Antibody variants against a streptococcal AraC-type domain

A glutamine on a loop of the target lies where both chains of the antibody can reach it. Around it are acidic side chains and strands that expose a leucine and threonines. The target is an AraC-type arabinose-binding/dimerisation domain-containing protein from Streptococcus, possibly just one domain of it, and the binder is an antibody Fv.

Target sequence: MLADLLELVRYHDDQIASRSLHQSLGFKQSVVLYAMYQGETISNESSPEGKLLLVLEGRLLVSLTDQTHDVKAGGLISISAHQSYHLEAVTNCKYLQIEMV

Starting design: VH: QVQLVQSGAEVKKPGASVKVSCKGSGYSLKKSYIHWVRQAPGQRLEWIGEIDPEDGKPKYNQKFKGRVTLTVDISASTAYMELSSLRSEDTAVYYCARKRNRRGILGQLRIWGQGTLVTVSS VL: DVVMTQSPLSLPVTPGEPASISCRSSQSLVYSVGINLLNWYLQKPGQSPQLLIYGASNNASGVPDRFSGSGSGTDFTLKISRVEAEDVGVYYCMQTRHSPPTFGQGTKVEIK

Folding the sequences together gives this model.
């Protein structure tokens, strides 16, 4: 059991911090907790796996091929396998990224 | 610490040109477009243009069409703004500024140079 | 070009009192639902502009909570809940939704 997920990563100026949780949870699939400093971005051209993003605090702008979503704390969004995406931290934000089989 | 340091004040006559430099430190110049903004005495801020340091391609405000040239020297981590055919109305403080990240949609200019006063007088 | 109109242009305040600055654009600044491309800057005397608010309502890092931004579409407001001496300067709104980016006239906030 992992308590206090928000406490497991810290915000750092000019950085995106992450912590892999798959070993603690007993999974082979990637489970990663991210802390993105406001204004930081991640872009992915393609991934063979689908993903779930659960925003734990703050606001994450998620741009998919055909639309852009402002995902707030408690929000969940899926990214399909092989879908390009762009993430931008509207505020400092923490989110959980879960690889789907 | 990310900083943008600009060249010193300049006094020019009408019809001359001025070239202002903007040197980046503590951060790769390639990570974000360099924007140029000016402020005439008692006037609002005015966007001049931007340049992509990765490929050297500028975009200009149409108001300055034909008189402004933006360039970048990656090896010196320095961006330049040259303004030609100077007029008295070009007297202003000229700023360089940048976003934190090149791909940011929100468009906020987070890092500003200290400004360069250009005085155009006959 | 998108015209940005601020009011008031001059705002004398007493320390500890609130202040409110309006910014109106000639065109909508909506990028997507909930996202407006409007920023606020403060230029303190003798200094470069500094970012206060981005995306209409988000405080930049290090900006005190007494500053807040609100609004959407064409109408935006910057509020200072309790003005302090260090808050004096000229406040500018800036839109980045439409090319070229444009600024408001500025609002000079000063202690009376």
């Amino acid at each position: 059991m992992l308590a206090d997920l928000l406490e497991l990563v810290r915000y750092h100026d000019d950085q995106i911090a992450s912590r892999s949780l798959h070993q603690s949870l007993g999974f082979k699939q990637s489970v990663v907790l991210y802390a993105m400093y406001q204004g930081e971005t991640i872009s992915n051209e393609s991934s063979p796996e689908g993903k779930l993003l659960l925003v734990l605090e703050g606001r994450l702008l998620v741009s998919l091929t055909d639309q852009t979503h402002d995902v707030k704390a408690g929000g969940l969004i899926s990214i399909s396998a092989h879908q390009s995406y762009h993430l931008e931290a509207v505020t400092n934000c923490k989110y959980l990224q879960i690889e789907m089989v | 610490q990310v900083q943008l340091v600009q060249s010193g004040a300049e006094v020019k006559k009408p019809g001359a040109s001025v070239k202002v430099s903007c040197k980046g430190s503590g951060y790769s110049l390639k990570k974000s477009y360099i924007h140029w903004v000016r402020q005439a005495p008692g006037q609002r801020l005015e966007w001049i243009g931007e340049i992509d340091p990765e490929d050297g391609k500028p975009k200009y405000n149409q108001k300055f069409k034909g008189r402004v040239t933006l360039t970048v020297d990656i090896s010196a981590s320095t961006a330049y703004m040259e303004l030609s055919s100077l007029r008295s109305e070009d007297t202003a403080v000229y700023y360089c500024a940048r976003k934190r990240n090149r791909r940011g949609i929100l468009g906020q200019l987070r890092i500003w140079g200290q400004g360069t006063l250009v005085t155009v007088s006959s | 070009d998108v015209v940005m109109t601020q009011s008031p242009l001059s705002l004398p305040v007493t320390p500890g009192e609130p202040a409110s600055i309006s910014c109106r654009s000639s065109q909508s600044l909506v990028y997507s639902v909930g996202i407006n491309l409007l920023n606020w800057y403060l230029q303190k005397p003798g200094q470069s502009p500094q970012l206060l608010i981005y995306g209409a309502s988000n405080n930049a890092s290090g900006v005190p909570d007494r500053f807040s931004g609100s609004g959407s579409g064409t109408d935006f407001t910057l509020k200072i809940s309790r003005v302090e001496a260090e808050d004096v300067g000229v406040y500018y709104c800036m839109q980045t939704r439409h090319s070229p980016p444009t600024f408001g006239q500025g609002t000079k906030v000063e202690i009376k």

All structures and binding changes here are computed rather than measured, and each outcome reflects how a structure prediction model scores that variant's interface. Numbering is sequential along each chain and follows no antibody scheme.

In the starting design, CDR-H3 reaches from target D14 across to L61, E88 and V90, while the light chain meets target Y37, Q38, R59, T68 and their neighbours. Each variant is made from, and compared with, the best design so far.

The first variant pairs light-chain N58Y and S61T in CDR-L2. The asparagine hydrogen-bonds to target R59, and the serine bonds to target Y37 and makes a backbone hydrogen bond with Q38. The variant ranks about level with the start and is set aside. Its pose is uncertain, so the fate of those bonds is unknown.

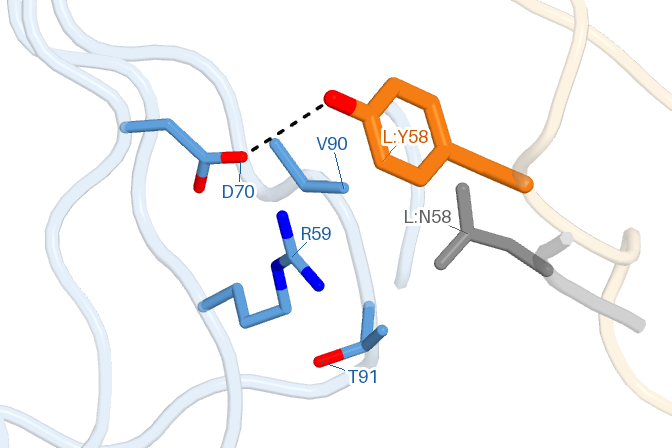
Light-chain N58Y near target R59, D70, V90 and T91, with the old side chain gray, the new one orange and target residues blue. Here and below, any dashes link polar atoms that lie close in one sampled model; a bond that most other predictions lack is treated as absent in the text.

Heavy-chain R110K changes a CDR-H3 arginine that lies against target Q38 and hydrogen-bonds to it. The calculation has no real preference, and arginine stays. The lysine finds no lasting partner, while heavy-chain R100 settles against target D14, which suggests that this particular link to Q38 is dispensable.

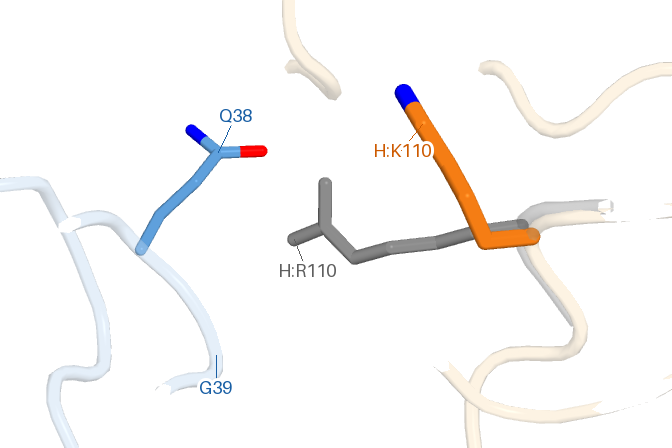
Heavy-chain R110K beside target Q38 and G39.

Light-chain S57W puts tryptophan in place of a CDR-L2 serine that only grazes target R59. This edit is predicted to diminish binding and is dropped. No reliable pose emerges, though the large ring may simply lack room here.

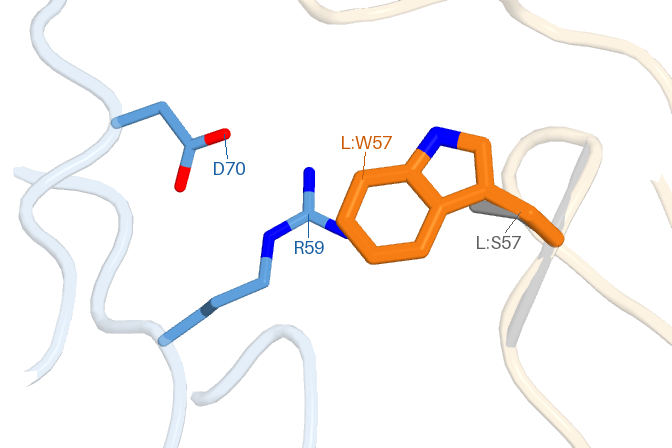
Light-chain S57W laid onto the earlier design's pose, near target R59 and D70.

Light-chain G34H and I35N alter neighbours in CDR-L1. The glycine brushes target R59 and D70, and the isoleucine rests on target L61 and D70. The pair ranks lower and is not kept. The model cannot place it with confidence; added bulk at the glycine or lost nonpolar surface at the isoleucine could be responsible.

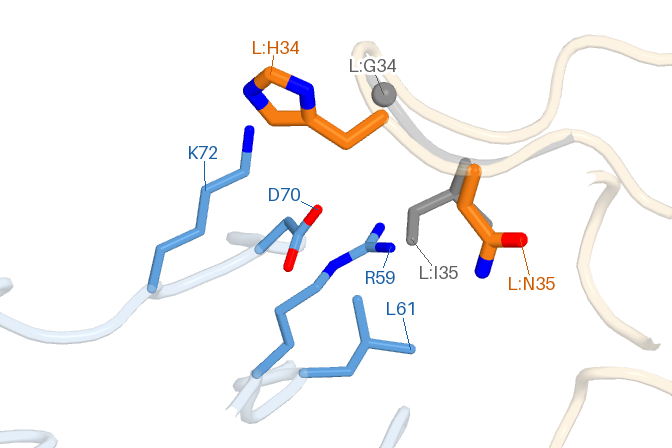
Light-chain G34H and I35N overlaid on the earlier pose, with target R59, L61, D70 and K72.

Light-chain A60Y enlarges a CDR-L2 alanine that lightly touches target Q38. The ranking hardly moves, so alanine remains. Tyrosine makes no more of that contact than alanine does. Elsewhere, heavy-chain R100 gains contacts with target D14 and a salt bridge to E40, while heavy-chain R110 loses its hydrogen bond to target Q38, shifts that may offset each other.

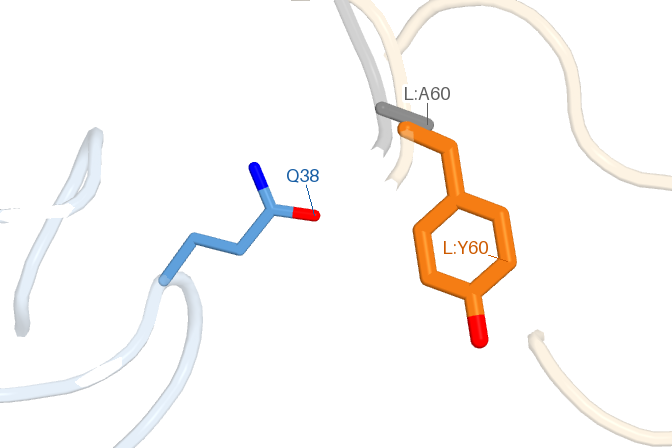
Light-chain A60Y next to target Q38.

Heavy-chain G104R and light-chain I35R introduce two arginines. The CDR-H3 glycine skims target T41 and E88, and the isoleucine lies on target L61 and D70. The calculation disfavors the combination, which is discarded. Its geometry is unresolved, but either position may be too confined for a long, charged side chain.

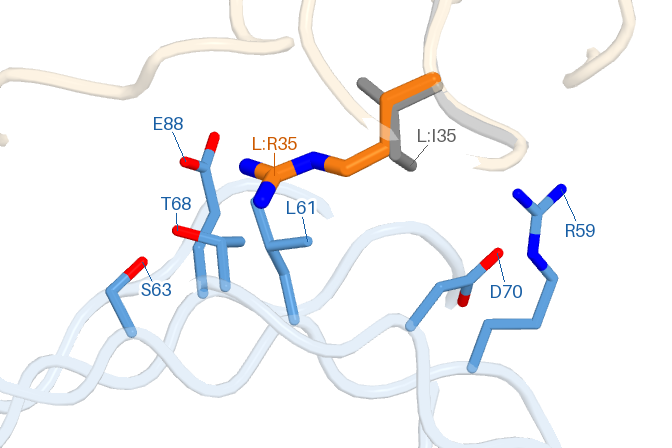
Light-chain I35R placed on the earlier pose, among target R59, L61, T68, D70 and E88.

Light-chain I35A, made alone, trims the same isoleucine over target L61 and D70 to a methyl group. It is inferior by the score, and the start remains the best design so far. There is no trustworthy pose, but the isolated edit suggests that isoleucine's nonpolar bulk fills useful space.

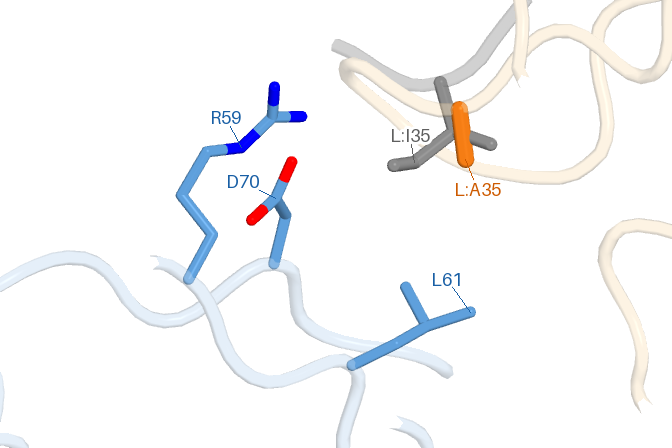
Light-chain I35A with target R59, L61 and D70.

Heavy-chain N101Q lengthens a CDR-H3 asparagine that hydrogen-bonds to the backbone of target G39 and sits against E40 and T41. Predicted binding is essentially unchanged, and the edit is left behind. Extending the amide by one carbon brings no evident benefit, and the pose is too uncertain to say why.

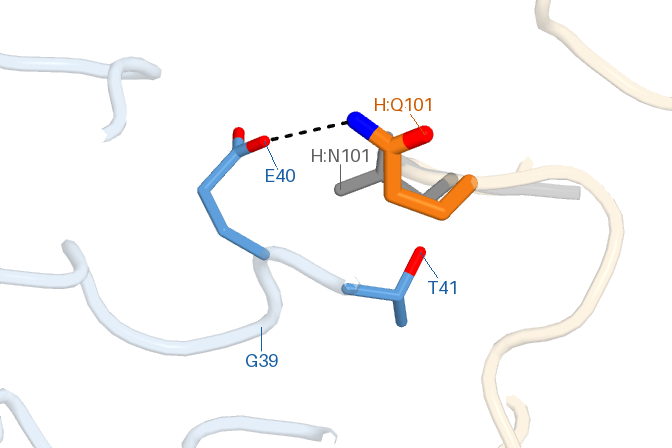
Heavy-chain N101Q beside target G39, E40 and T41.

Light-chain S32V replaces a CDR-L1 serine that just reaches target T68. It ranks higher and becomes the best design so far. Valine now nestles against T68, plausibly because its branched, nonpolar side chain suits threonine's methyl group. Heavy-chain R100 also gains packing against target D14, while light-chain I35 slips off target L61.

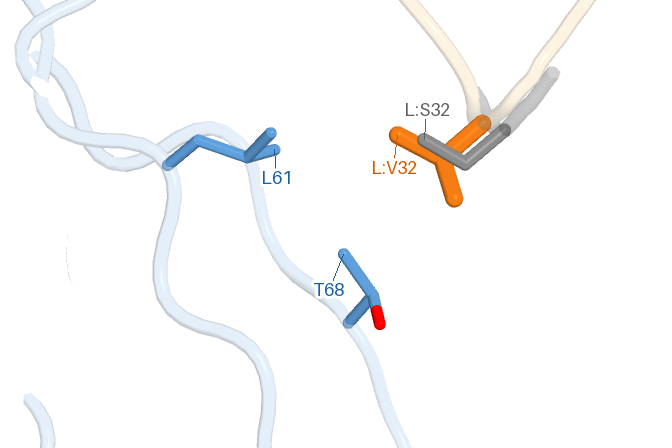
Light-chain S32V near target L61 and T68.

Heavy-chain I105P changes a CDR-H3 isoleucine that leans on target L61 and forms a backbone hydrogen bond with E88. Against the valine-bearing design it ranks lower, so isoleucine stays. The pose is unreliable, but proline restricts the backbone and has no amide hydrogen, which could upset both the bonding and the packing along this strand.

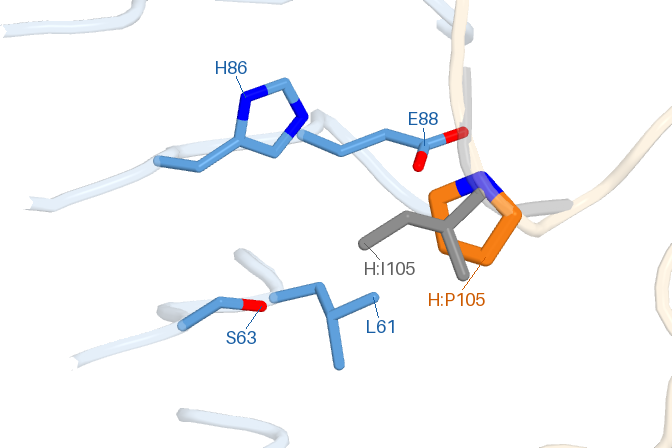
Heavy-chain I105P with target L61, S63, H86 and E88.

Heavy-chain N101S and G107Q come together in CDR-H3. In the best design so far, the asparagine hydrogen-bonds to target E40 and rests on T41, while the glycine has no consistent target contact. The pair is predicted to boost binding greatly, and both edits are carried forward. Serine hydrogen-bonds to target T41, and glutamine bonds to target Q38 as heavy-chain R110 lets go of it. A short hydroxyl and a long amide may each match the distance to their partners, but neither edit is tried alone, so neither can claim the gain.

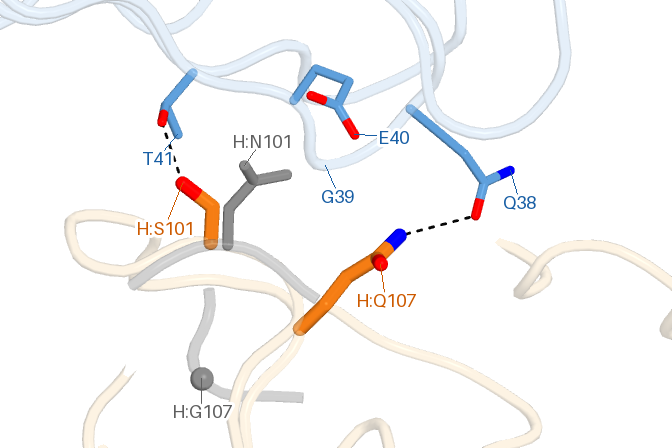
Heavy-chain N101S and G107Q along target Q38, G39, E40 and T41.

Heavy-chain R100E is combined with light-chain V32R. The CDR-H3 arginine forms salt bridges with target D14 and E40, and the valine sits on target T68. This variant ranks far lower and is dropped. No dependable pose is available. A glutamate facing acidic residues would be expected to repel them, although losing the valine may also contribute.

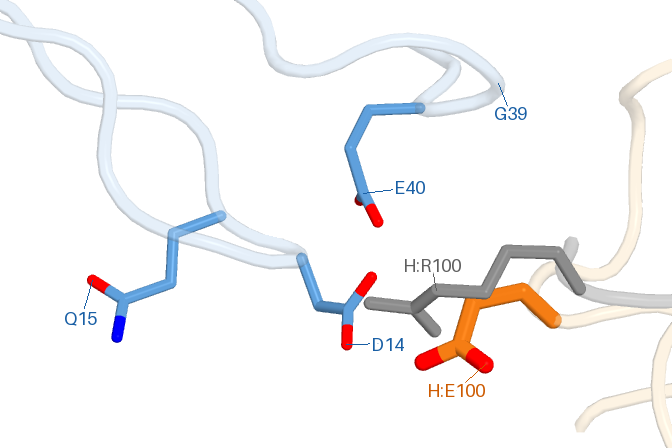
Heavy-chain R100E superimposed on the earlier pose, near target D14, Q15, G39 and E40.

Light-chain G34Y replaces a glycine that now makes a backbone hydrogen bond with target R59. The calculation disfavors it, and glycine is retained. Tyrosine loses that bond and only brushes target R59 and D70. Glycine may allow a close approach that larger residues prevent, a reading that also fits the earlier variant containing histidine here.

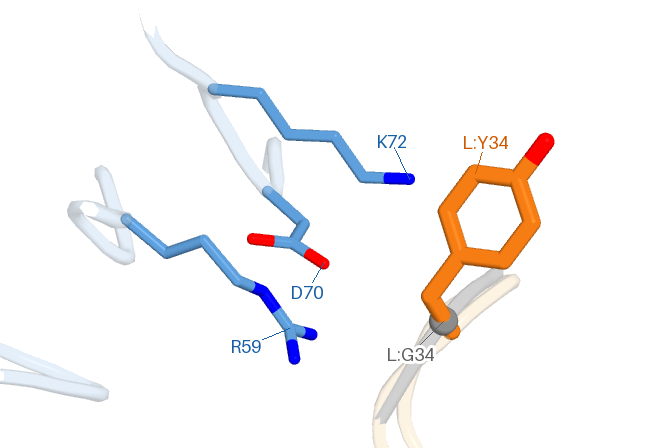
Light-chain G34Y near target R59, D70 and K72.

Heavy-chain R103M and L106I both lie in CDR-H3. The arginine forms a salt bridge with target E45 and lies against H86; the leucine covers target E88 and V90, with a backbone hydrogen bond to E88. The result is inferior by the score and is not adopted. Methionine stays against H86 and adds a backbone bond there, but the salt bridge is gone. Isoleucine keeps the leucine's contacts and reaches target L61, which heavy-chain I105 gives up. Light-chain G34 also loses its bond to target R59. The missing charge pair is a plausible cost despite contacts gained elsewhere, but the two edits cannot be separated.

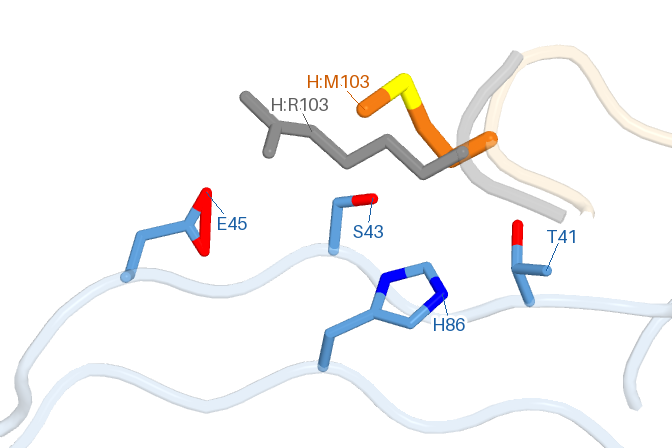
Heavy-chain R103M with target T41, S43, E45 and H86.

Light-chain A60F returns to the alanine at the fringe of target Q38. The calculation favors it, making it the best design so far. Phenylalanine still only grazes Q38, while heavy-chain R110 gains a salt bridge to target D14. The ring's own contacts do not explain the improvement. Tyrosine was tried here in a different background, so the contrast cannot be pinned on its hydroxyl.

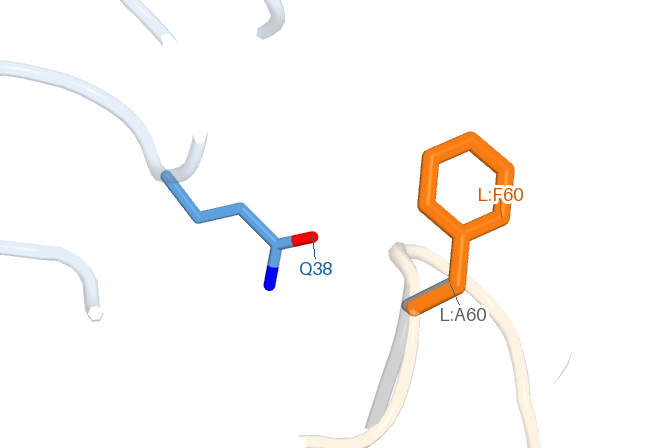
Light-chain A60F next to target Q38.

Heavy-chain R103T accompanies light-chain I35K. The arginine lies along target S43 and H86, makes a backbone bond with H86 and pairs with E45, while the isoleucine now rests on target D70 and V90. Predicted binding falls sharply, and neither edit is kept. The complex cannot be modelled confidently, but losing a salt bridge and nonpolar packing together would fit the other variants at these positions.

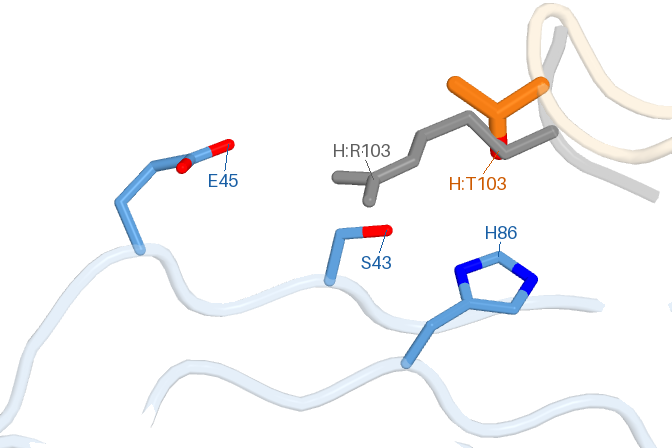
Heavy-chain R103T laid onto the earlier pose, near target S43, E45 and H86.

The best design overall carries heavy-chain N101S and G107Q with light-chain S32V and A60F. It ranks far higher than the start, and its interface is predicted with moderate confidence.

Final design: VH: QVQLVQSGAEVKKPGASVKVSCKGSGYSLKKSYIHWVRQAPGQRLEWIGEIDPEDGKPKYNQKFKGRVTLTVDISASTAYMELSSLRSEDTAVYYCARKRSRRGILQQLRIWGQGTLVTVSS VL: DVVMTQSPLSLPVTPGEPASISCRSSQSLVYVVGINLLNWYLQKPGQSPQLLIYGASNNFSGVPDRFSGSGSGTDFTLKISRVEAEDVGVYYCMQTRHSPPTFGQGTKVEIK

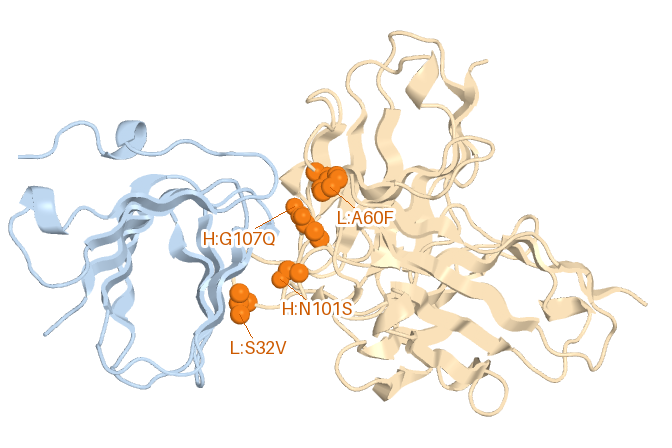
The whole final complex, with the target pale blue, the binder pale orange and side chains that differ from the start as orange spheres.

Against this target, the predictions favor a CDR-H3 that meets acidic residues with arginines: heavy-chain R100 at target D14 and E40, and heavy-chain R103 at target E45. Nonpolar heavy-chain I105 and L106 cover target L61 and V90 and form backbone bonds with E88. Heavy-chain S101 and Q107, favored as a pair, offer neutral hydrogen-bonding groups to target T41 and Q38.

On the light chain, the predictions favor branched nonpolar side chains at positions 32 and 35, facing target T68 and the D70 and V90 surface respectively, with glycine at 34 beside target R59. Light-chain Y54, N59 and S61 hold the target loop around Q38, and light-chain F60 helps for unclear reasons.

The single edits to avoid are proline at heavy-chain 105, large rings at light-chain 34 or 57, and trimming light-chain I35. Paired edits suggest, less directly, also avoiding polar or charged replacements for light-chain V32 and I35, and any loss of positive charge at heavy-chain 100 or 103.